# Side-chain changes in a nanobody designed against an EthD domain-containing protein

The starting design is a 117-residue nanobody (VHH) modelled against an EthD domain-containing protein from Actinomycetes. Structures and changes in binding alike are predictions, not measurements.

Target sequence: MARAQLIAYVSPSSPQQEEAFNQWYDEVHIPQVVERIPGVVGGNRFRLATAQLVSAAELPARRYLAVYELDTDDLQSLANRLAEALGDGTLDITDAIDMTDQAPVLHFYEPV

Starting nanobody: QVQLVESGGGLVQAGDSLRLSCAASGRTRGVIDMGWFRQAPGKERERVASILFFIGLPDYADSVKGRFTISRDNAKRTLYLQMNTLKPEDTAVYYCAAMDYRRRVYWGQGTQVTVSS

In silico complex, binder last:
Amino acid sequence: MARAQLIAYVSPSSPQQEEAFNQWYDEVHIPQVVERIPGVVGGNRFRLATAQLVSAAELPARRYLAVYELDTDDLQSLANRLAEALGDGTLDITDAIDMTDQAPVLHFYEPV
Amino acid sequence: QVQLVESGGGLVQAGDSLRLSCAASGRTRGVIDMGWFRQAPGKERERVASILFFIGLPDYADSVKGRFTISRDNAKRTLYLQMNTLKPEDTAVYYCAAMDYRRRVYWGQGTQVTVSS
């Protein structure tokens, strides 16, 4: 069965927090999501590359991307569980993520 | 470290609408959840609606679903509650609450909403 994906566009809260943001994301956040959210089977992170086909004005403002691979029979139930986990302390949060100006954008994609 | 100031309460008739506002100031960058609570005289404070403030995902108490809408304006650091089709049982002091990334909870002073029949 082809897997669905959760795409998260995120930014560090400041240039000074960028190292802490990357370390927390790699060492804490992705492991917690994979371990604690049923149906999440893995995650990988990417940074916006300097290689592009378009001008800077057409690029996303959020410079980091997390891609989670999902194996679930009910994608909306997984989404609801993730939302609960973000709010109830199941997943740790850090002040190294921008939560205001470039707040996280989370989108789910299903196989075509 | 987060100050919350509610506004928009008042006296209205059943069936009317009101829009509450909550302005947040101070160290708002770490706020992860915001919500509206209400307390009628002689009753316990109850949750009305909440939103994961950083991604905008709302949740509502059953008693207000379809009538109330919570929303945010990140630029103004402001939370709203649009209350439509008001009923006398909605009469209460409405409180804004915020929670930061360390799970500390901050409360406003409240704004009175009174719905006459």

Numbering is sequential along each chain rather than by an antibody scheme. The nanobody sits across a target helix and the loop that follows. In CDR2, Leu52, Phe54 and Leu57 together cover target Ala83, Leu86, Met99 and Pro104. In CDR1, Ile32 rests on target Ile93 and Met99, while Arg29 hydrogen-bonds to the backbone of target Ser13. In CDR3, Tyr101 lies along target Ile93 to Asp95, and Arg103 hydrogen-bonds to the backbone of target Gly87 and Leu91. Framework Arg77 forms a salt bridge with target Asp101.

Each candidate changes the nanobody of the current lead, initially the starting design, and is compared with that lead.

## Val31 to Thr

The Val31 to Thr candidate's affinity is estimated to be lower than the current lead's. This CDR1 valine only grazes target Met99, and threonine yields no reliable pose. Replacing a methyl with a hydroxyl may disturb the loop's own packing.

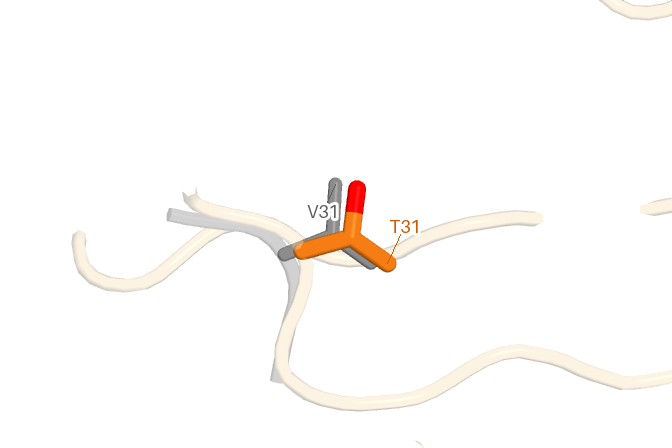
Val31 to Thr, with no target residue near enough to draw; close-ups show old side chains in gray, new ones in orange and target residues in blue. Dashes in these pictures mark polar contacts in a single prediction; a bond that most other predictions lack is treated as absent in the text.

## Thr28 to Gln and Tyr101 to Trp

Together, Thr28 to Gln and Tyr101 to Trp loosen predicted binding, and the placement becomes uncertain. CDR1 Thr28 merely brushes target Thr100, whereas Tyr101 packs along the target loop and hydrogen-bonds to its Asp95. Tryptophan is bulkier and lacks the hydroxyl, but neither change is isolated.

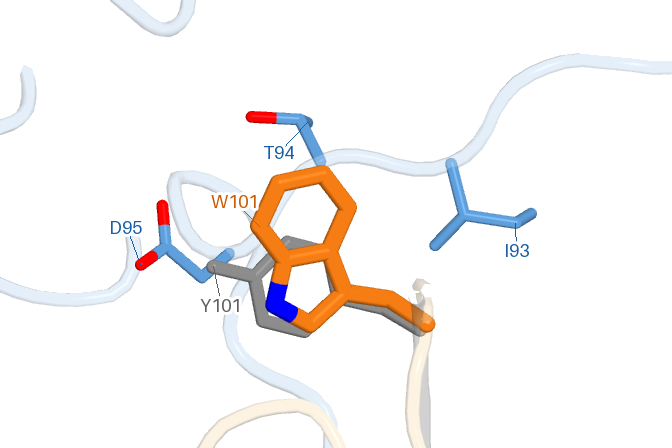
Tyr101 to Trp beside target Ile93, Thr94 and Asp95.

## Ile55 to Leu

Ile55 to Leu in CDR2 has a roughly neutral influence on predicted binding. Isoleucine lightly touches target Leu86, Pro104 and Leu106, while leucine settles against target Ala83. Nanobody Phe54 also reaches target Ile93, and framework Asn74 engages target Thr100, without net benefit. The lead keeps isoleucine.

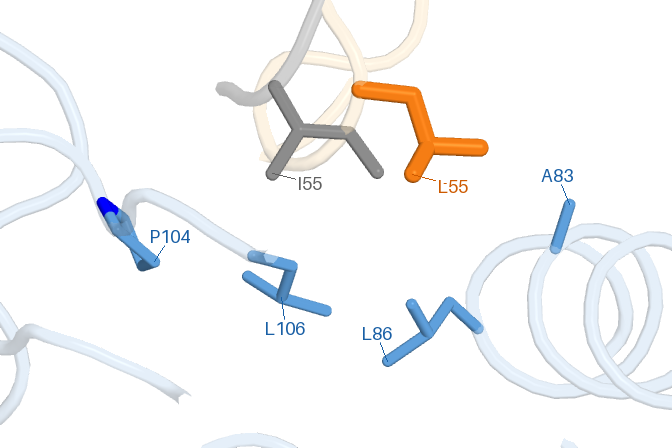
Ile55 to Leu near target Ala83, Leu86, Pro104 and Leu106.

## Phe54 to Gln

With Phe54 changed to Gln, estimated affinity falls below the current lead's. The ring packs against target Leu86, Met99 and Pro104, and no dependable pose emerges without it. A flexible, polar amide probably suits this hydrophobic surface poorly.

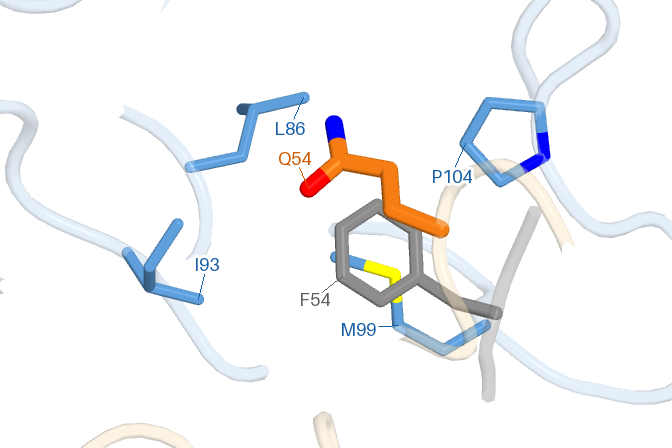
Phe54 to Gln among target Leu86, Ile93, Met99 and Pro104.

## Tyr101 to Gly

Introducing Tyr101 to Gly greatly loosens modelled binding, leaving the complex poorly defined. Glycine removes both the ring lying on target Ile93, Thr94 and Asp95 and the hydroxyl bonded to Asp95. It may also make CDR3 more flexible.

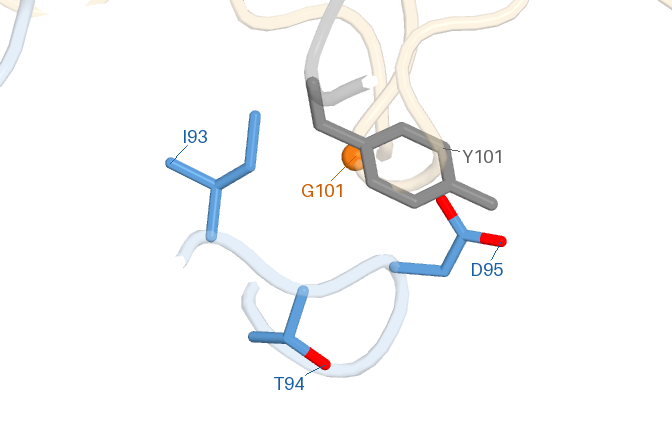
Tyr101 to Gly alongside target Ile93, Thr94 and Asp95.

## Ile55 to Pro

Ile55 to Pro strongly disfavors predicted binding, and the nanobody cannot be placed with confidence. Isoleucine's contacts with target Leu86, Pro104 and Leu106 are light, so the likelier cause is proline's constrained backbone distorting CDR2 beside Phe54.

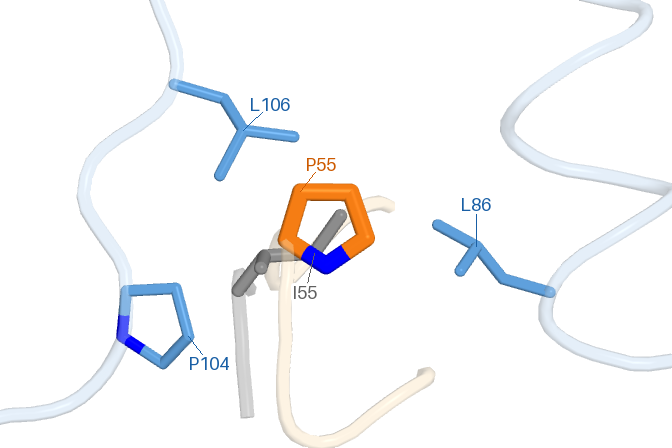
Ile55 to Pro near target Leu86, Pro104 and Leu106.

## Leu57 to Phe and Met99 to Arg

The candidate combining Leu57 to Phe and Met99 to Arg has a much higher estimated affinity and becomes the current lead. In CDR3, methionine only skims target Gly87, whereas arginine hydrogen-bonds to its backbone. In CDR2, Phe57 gives up leucine's contact with target Ala83, but Leu52, Phe53 and Phe54 gain packing on target Gly87, Met99 and Ile93, respectively. The gain belongs to the pair of changes.

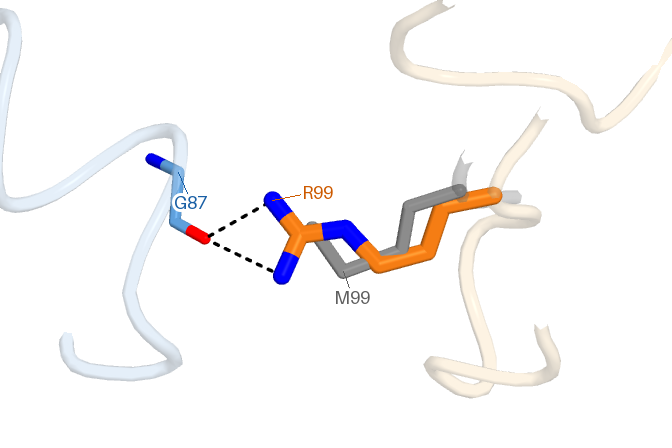
Nanobody Met99 to Arg beside target Gly87.

## Val31 to Thr with Phe57 and Arg99 present

In this lead, Val31 to Thr sharply loosens predicted binding and again gives no trustworthy pose. The faint contact between valine and target Met99 cannot explain so large a loss, which points to a role in shaping CDR1.

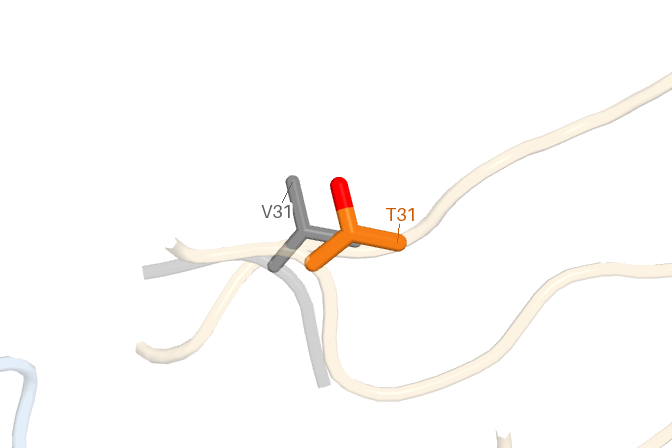
Val31 to Thr, with no target residue within drawing range.

## Pro58 to Lys

Pro58 to Lys in CDR2 favors predicted binding and is carried forward. Neither residue makes lasting contact with the target. Nanobody Ile55 gains packing on target Leu86, while Phe53 loses its packing on target Met99. Removing proline may let CDR2 settle differently.

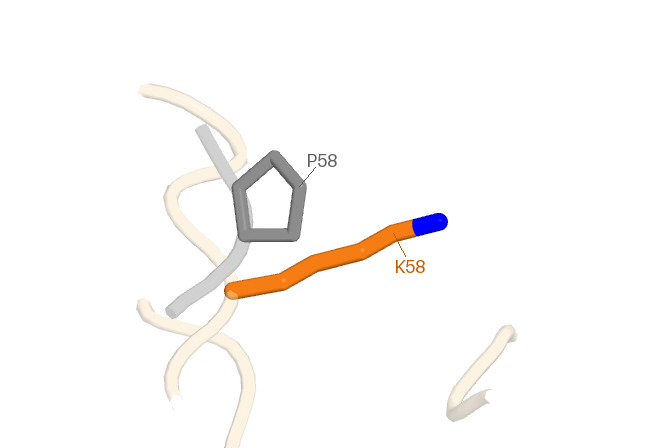
Pro58 to Lys, with no target residue close enough to show.

## Phe57 to Leu

Returning Phe57 to Leu raises estimated affinity, and this candidate becomes the current lead. Phenylalanine has no stable target contact, while leucine lightly touches target Ala83. The smaller side chain may fit better beside the helix, though that contact alone explains little.

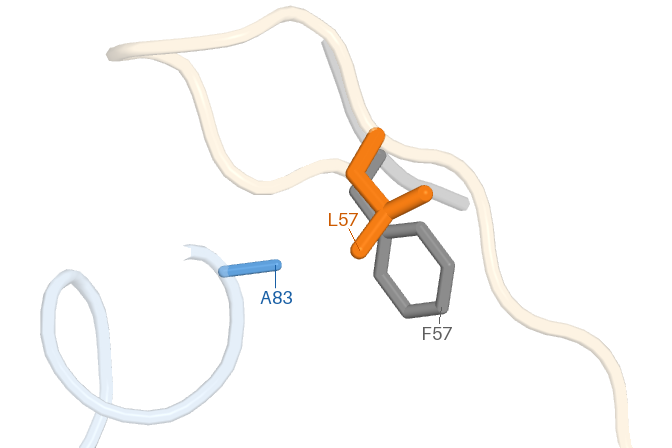
Phe57 to Leu next to target Ala83.

## Phe54 to Leu and Tyr101 to His

Applied together, Phe54 to Leu and Tyr101 to His loosen computed binding. Leu54 retains target Leu86, Ile97, Met99 and Pro104 but loses Ile93. His101 still packs on target Ile93, Thr94 and Asp95. Both side chains are smaller, and this pairing cannot apportion the loss.

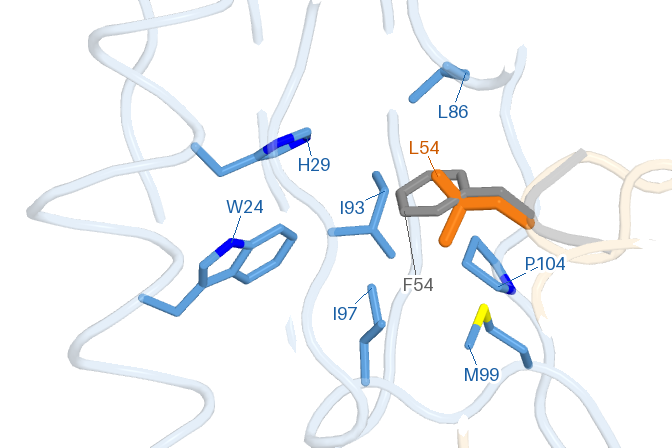
Phe54 to Leu amid target Trp24, His29, Leu86, Ile93, Ile97, Met99 and Pro104.

## Phe54 to Tyr and Arg99 to Met

Phe54 to Tyr with Arg99 to Met has little influence on predicted binding, and the lead is retained. Tyrosine keeps the ring's contacts, reaches target Leu106 and hydrogen-bonds to target His29. Methionine gives up the bond to target Gly87, while nanobody Phe53 and Arg103 gain packing on target Met99 and Asp88, respectively. These shifts may offset one another.

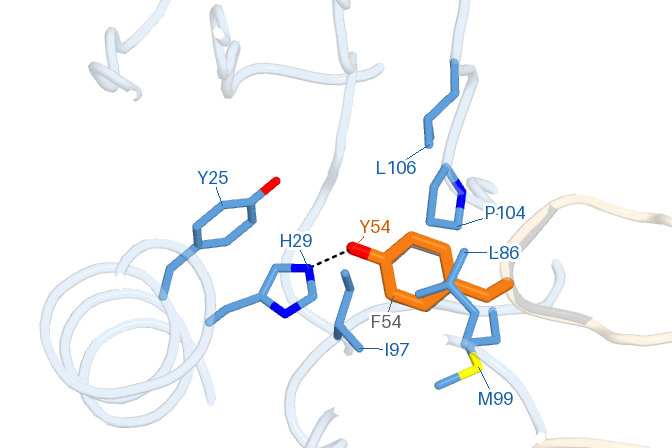
Phe54 to Tyr with target Tyr25, His29, Leu86, Ile97, Met99, Pro104 and Leu106.

## Phe54 to Leu

Phe54 to Leu alone gives a lower estimated affinity than the current lead. Contact with target Ile93 is again lost while the other packing remains. Hydrophobicity by itself seems insufficient here, probably because leucine fills the pocket less completely than a ring.

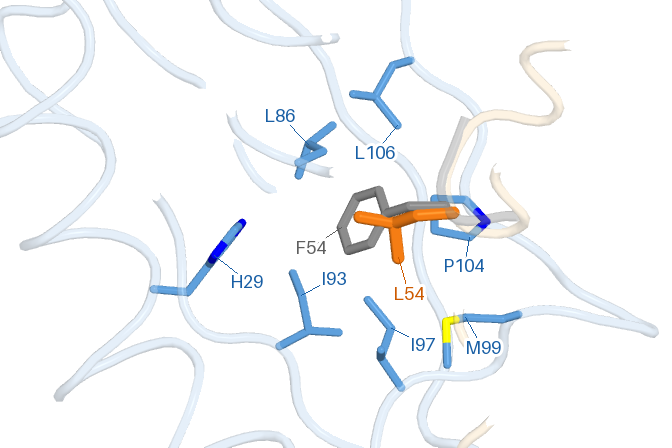
Phe54 to Leu among target His29, Leu86, Ile93, Ile97, Met99, Pro104 and Leu106.

## Ile32 to Glu and Tyr101 to His

Combining Ile32 to Glu and Tyr101 to His markedly loosens predicted binding. Glu32 keeps target Met99 but loses target Ile93, while His101 retains tyrosine's packing partners. A charge against hydrophobic side chains is a plausible cause, although the histidine may contribute.

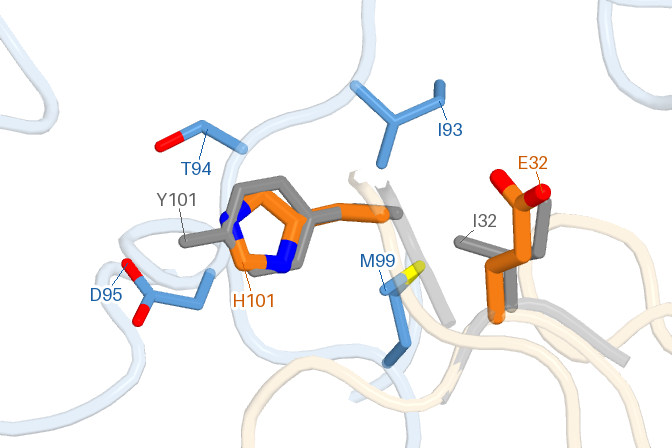
Ile32 to Glu and Tyr101 to His beside target Ile93, Thr94, Asp95 and Met99.

## Phe54 to Tyr

Phe54 to Tyr alone is about neutral for modelled binding, so phenylalanine stays. The hydrogen bond to target His29 and packing on target Leu106 recur, perhaps only repaying the cost of burying a hydroxyl. Because the outcome is similar with nanobody Met99, Arg99 appears dispensable alongside Tyr54.

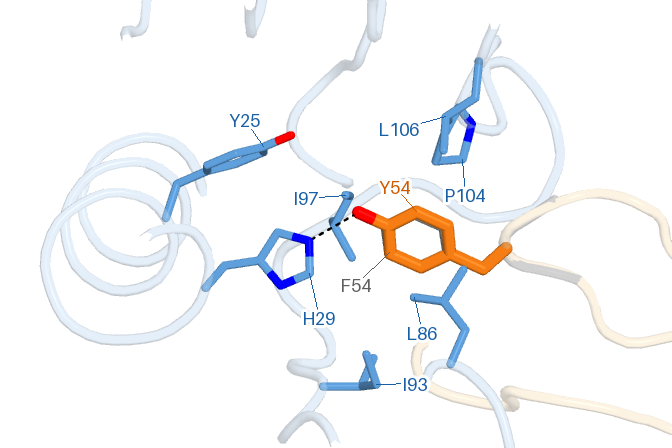
Phe54 to Tyr with target Tyr25, His29, Leu86, Ile93, Ile97, Pro104 and Leu106.

## Ile55 to Phe and Arg103 to Lys

The candidate carrying Ile55 to Phe and Arg103 to Lys has a far lower estimated affinity. Phe55 keeps target Ala83 and Leu86 but loses Leu106, and neighboring Phe54 loses target Met99. Lys103 only brushes target Gly89, without arginine's bond to the target Gly87 backbone. Crowding in CDR2, the missing bond or both could be responsible.

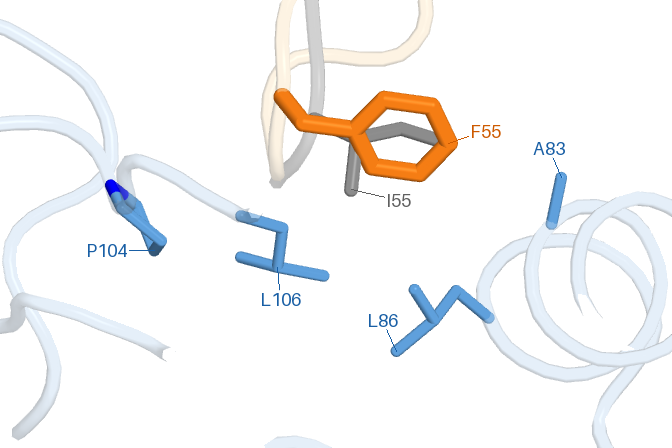
Ile55 to Phe near target Ala83, Leu86, Pro104 and Leu106.

## Arg103 to Asp

Placing Arg103 to Asp in the current lead loosens predicted binding. The hydrogen bond to target Gly87 disappears, and no persistent contact replaces it. Aspartate is short, cannot donate to a backbone carbonyl and may be repelled by target Asp88.

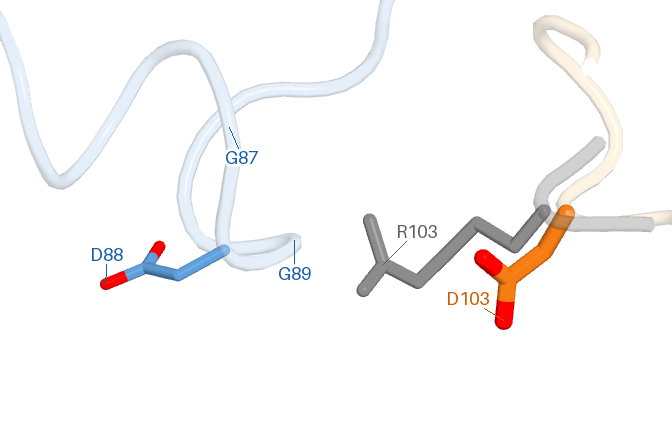
Arg103 to Asp near target Gly87, Asp88 and Gly89.

## Gly30 to Asn and Arg99 to Lys

Gly30 to Asn with Arg99 to Lys strongly disfavors computed binding. In CDR1, Asn30 keeps glycine's faint contact with target Asp95 but not target Met99, and Arg29 stops packing on target Ser13. Lys99 loses the bond to target Gly87, while nanobody Phe53 gains packing on target Met99. Since methionine forfeits the same bond with little cost alongside Tyr54, a disturbed CDR1 is a plausible but unproven explanation.

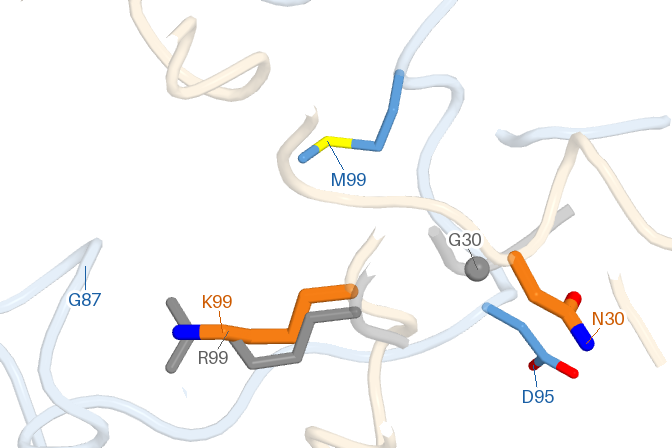
Gly30 to Asn and Arg99 to Lys with target Gly87, Asp95 and Met99.

## Phe53 to Leu

With Phe53 changed to Leu, estimated affinity is below the current lead's. Both CDR2 side chains only graze target Met99 and Ala103, but nanobody Arg29 loses its salt bridge to target Asp95. The ring may help position CDR1 indirectly.

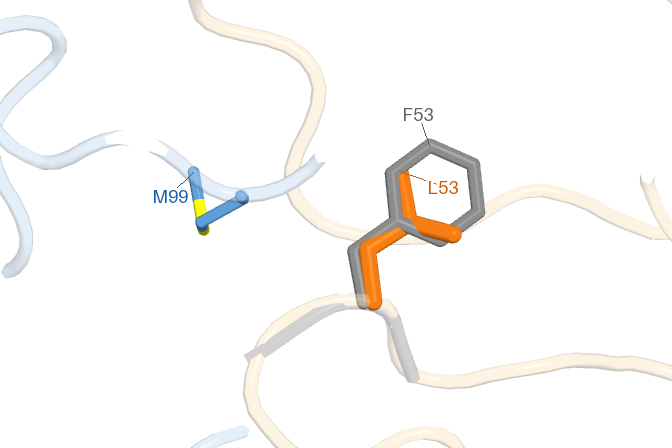
Phe53 to Leu beside target Met99.

## The resulting design

The best design differs from the start by Pro58 to Lys and Met99 to Arg. Its predicted binding is much stronger, and its interface is modelled with confidence.

Final nanobody: QVQLVESGGGLVQAGDSLRLSCAASGRTRGVIDMGWFRQAPGKERERVASILFFIGLKDYADSVKGRFTISRDNAKRTLYLQMNTLKPEDTAVYYCAARDYRRRVYWGQGTQVTVSS

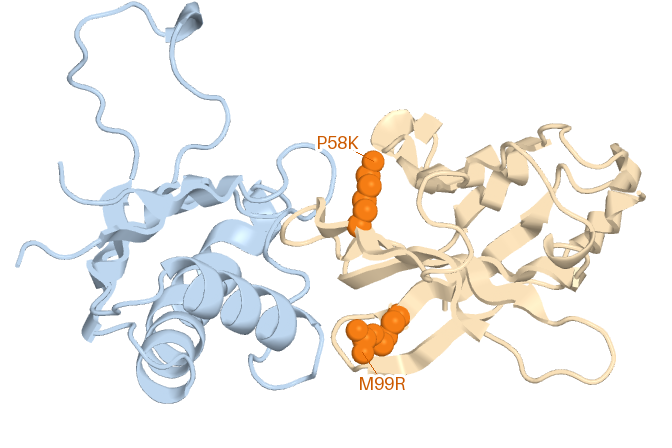
The final complex, with the target in pale blue, the nanobody in pale orange and side chains that differ from the start as orange spheres.

## What the predictions favor

The predictions favor an aromatic ring, Phe or Tyr, at nanobody position 54, against target Leu86, Ile93, Ile97, Met99 and Pro104. Aliphatic side chains at nanobody positions 32, 52 and 55 complete this hydrophobic patch, and Leu is preferred to Phe at 57. Nanobody Tyr101 covers target Ile93 to Asp95.

Around this patch, nanobody Arg99 and Arg103 hydrogen-bond to the target Gly87 backbone, with clearer evidence that Arg103 is needed. Nanobody Arg29 pairs with target Asp95, and framework Arg72 and Asn74 bond to the backbone of target Met99 and Thr100.

Nanobody positions with little direct contact also matter: the predictions prefer Val31, Phe53 and Lys58. They disfavor Thr at 31, Leu at 53, Gln or Leu at 54, Pro at 55, Gly at 101 and Asp at 103. Asn30, Glu32 and Phe55 warrant caution, but are seen only in paired changes.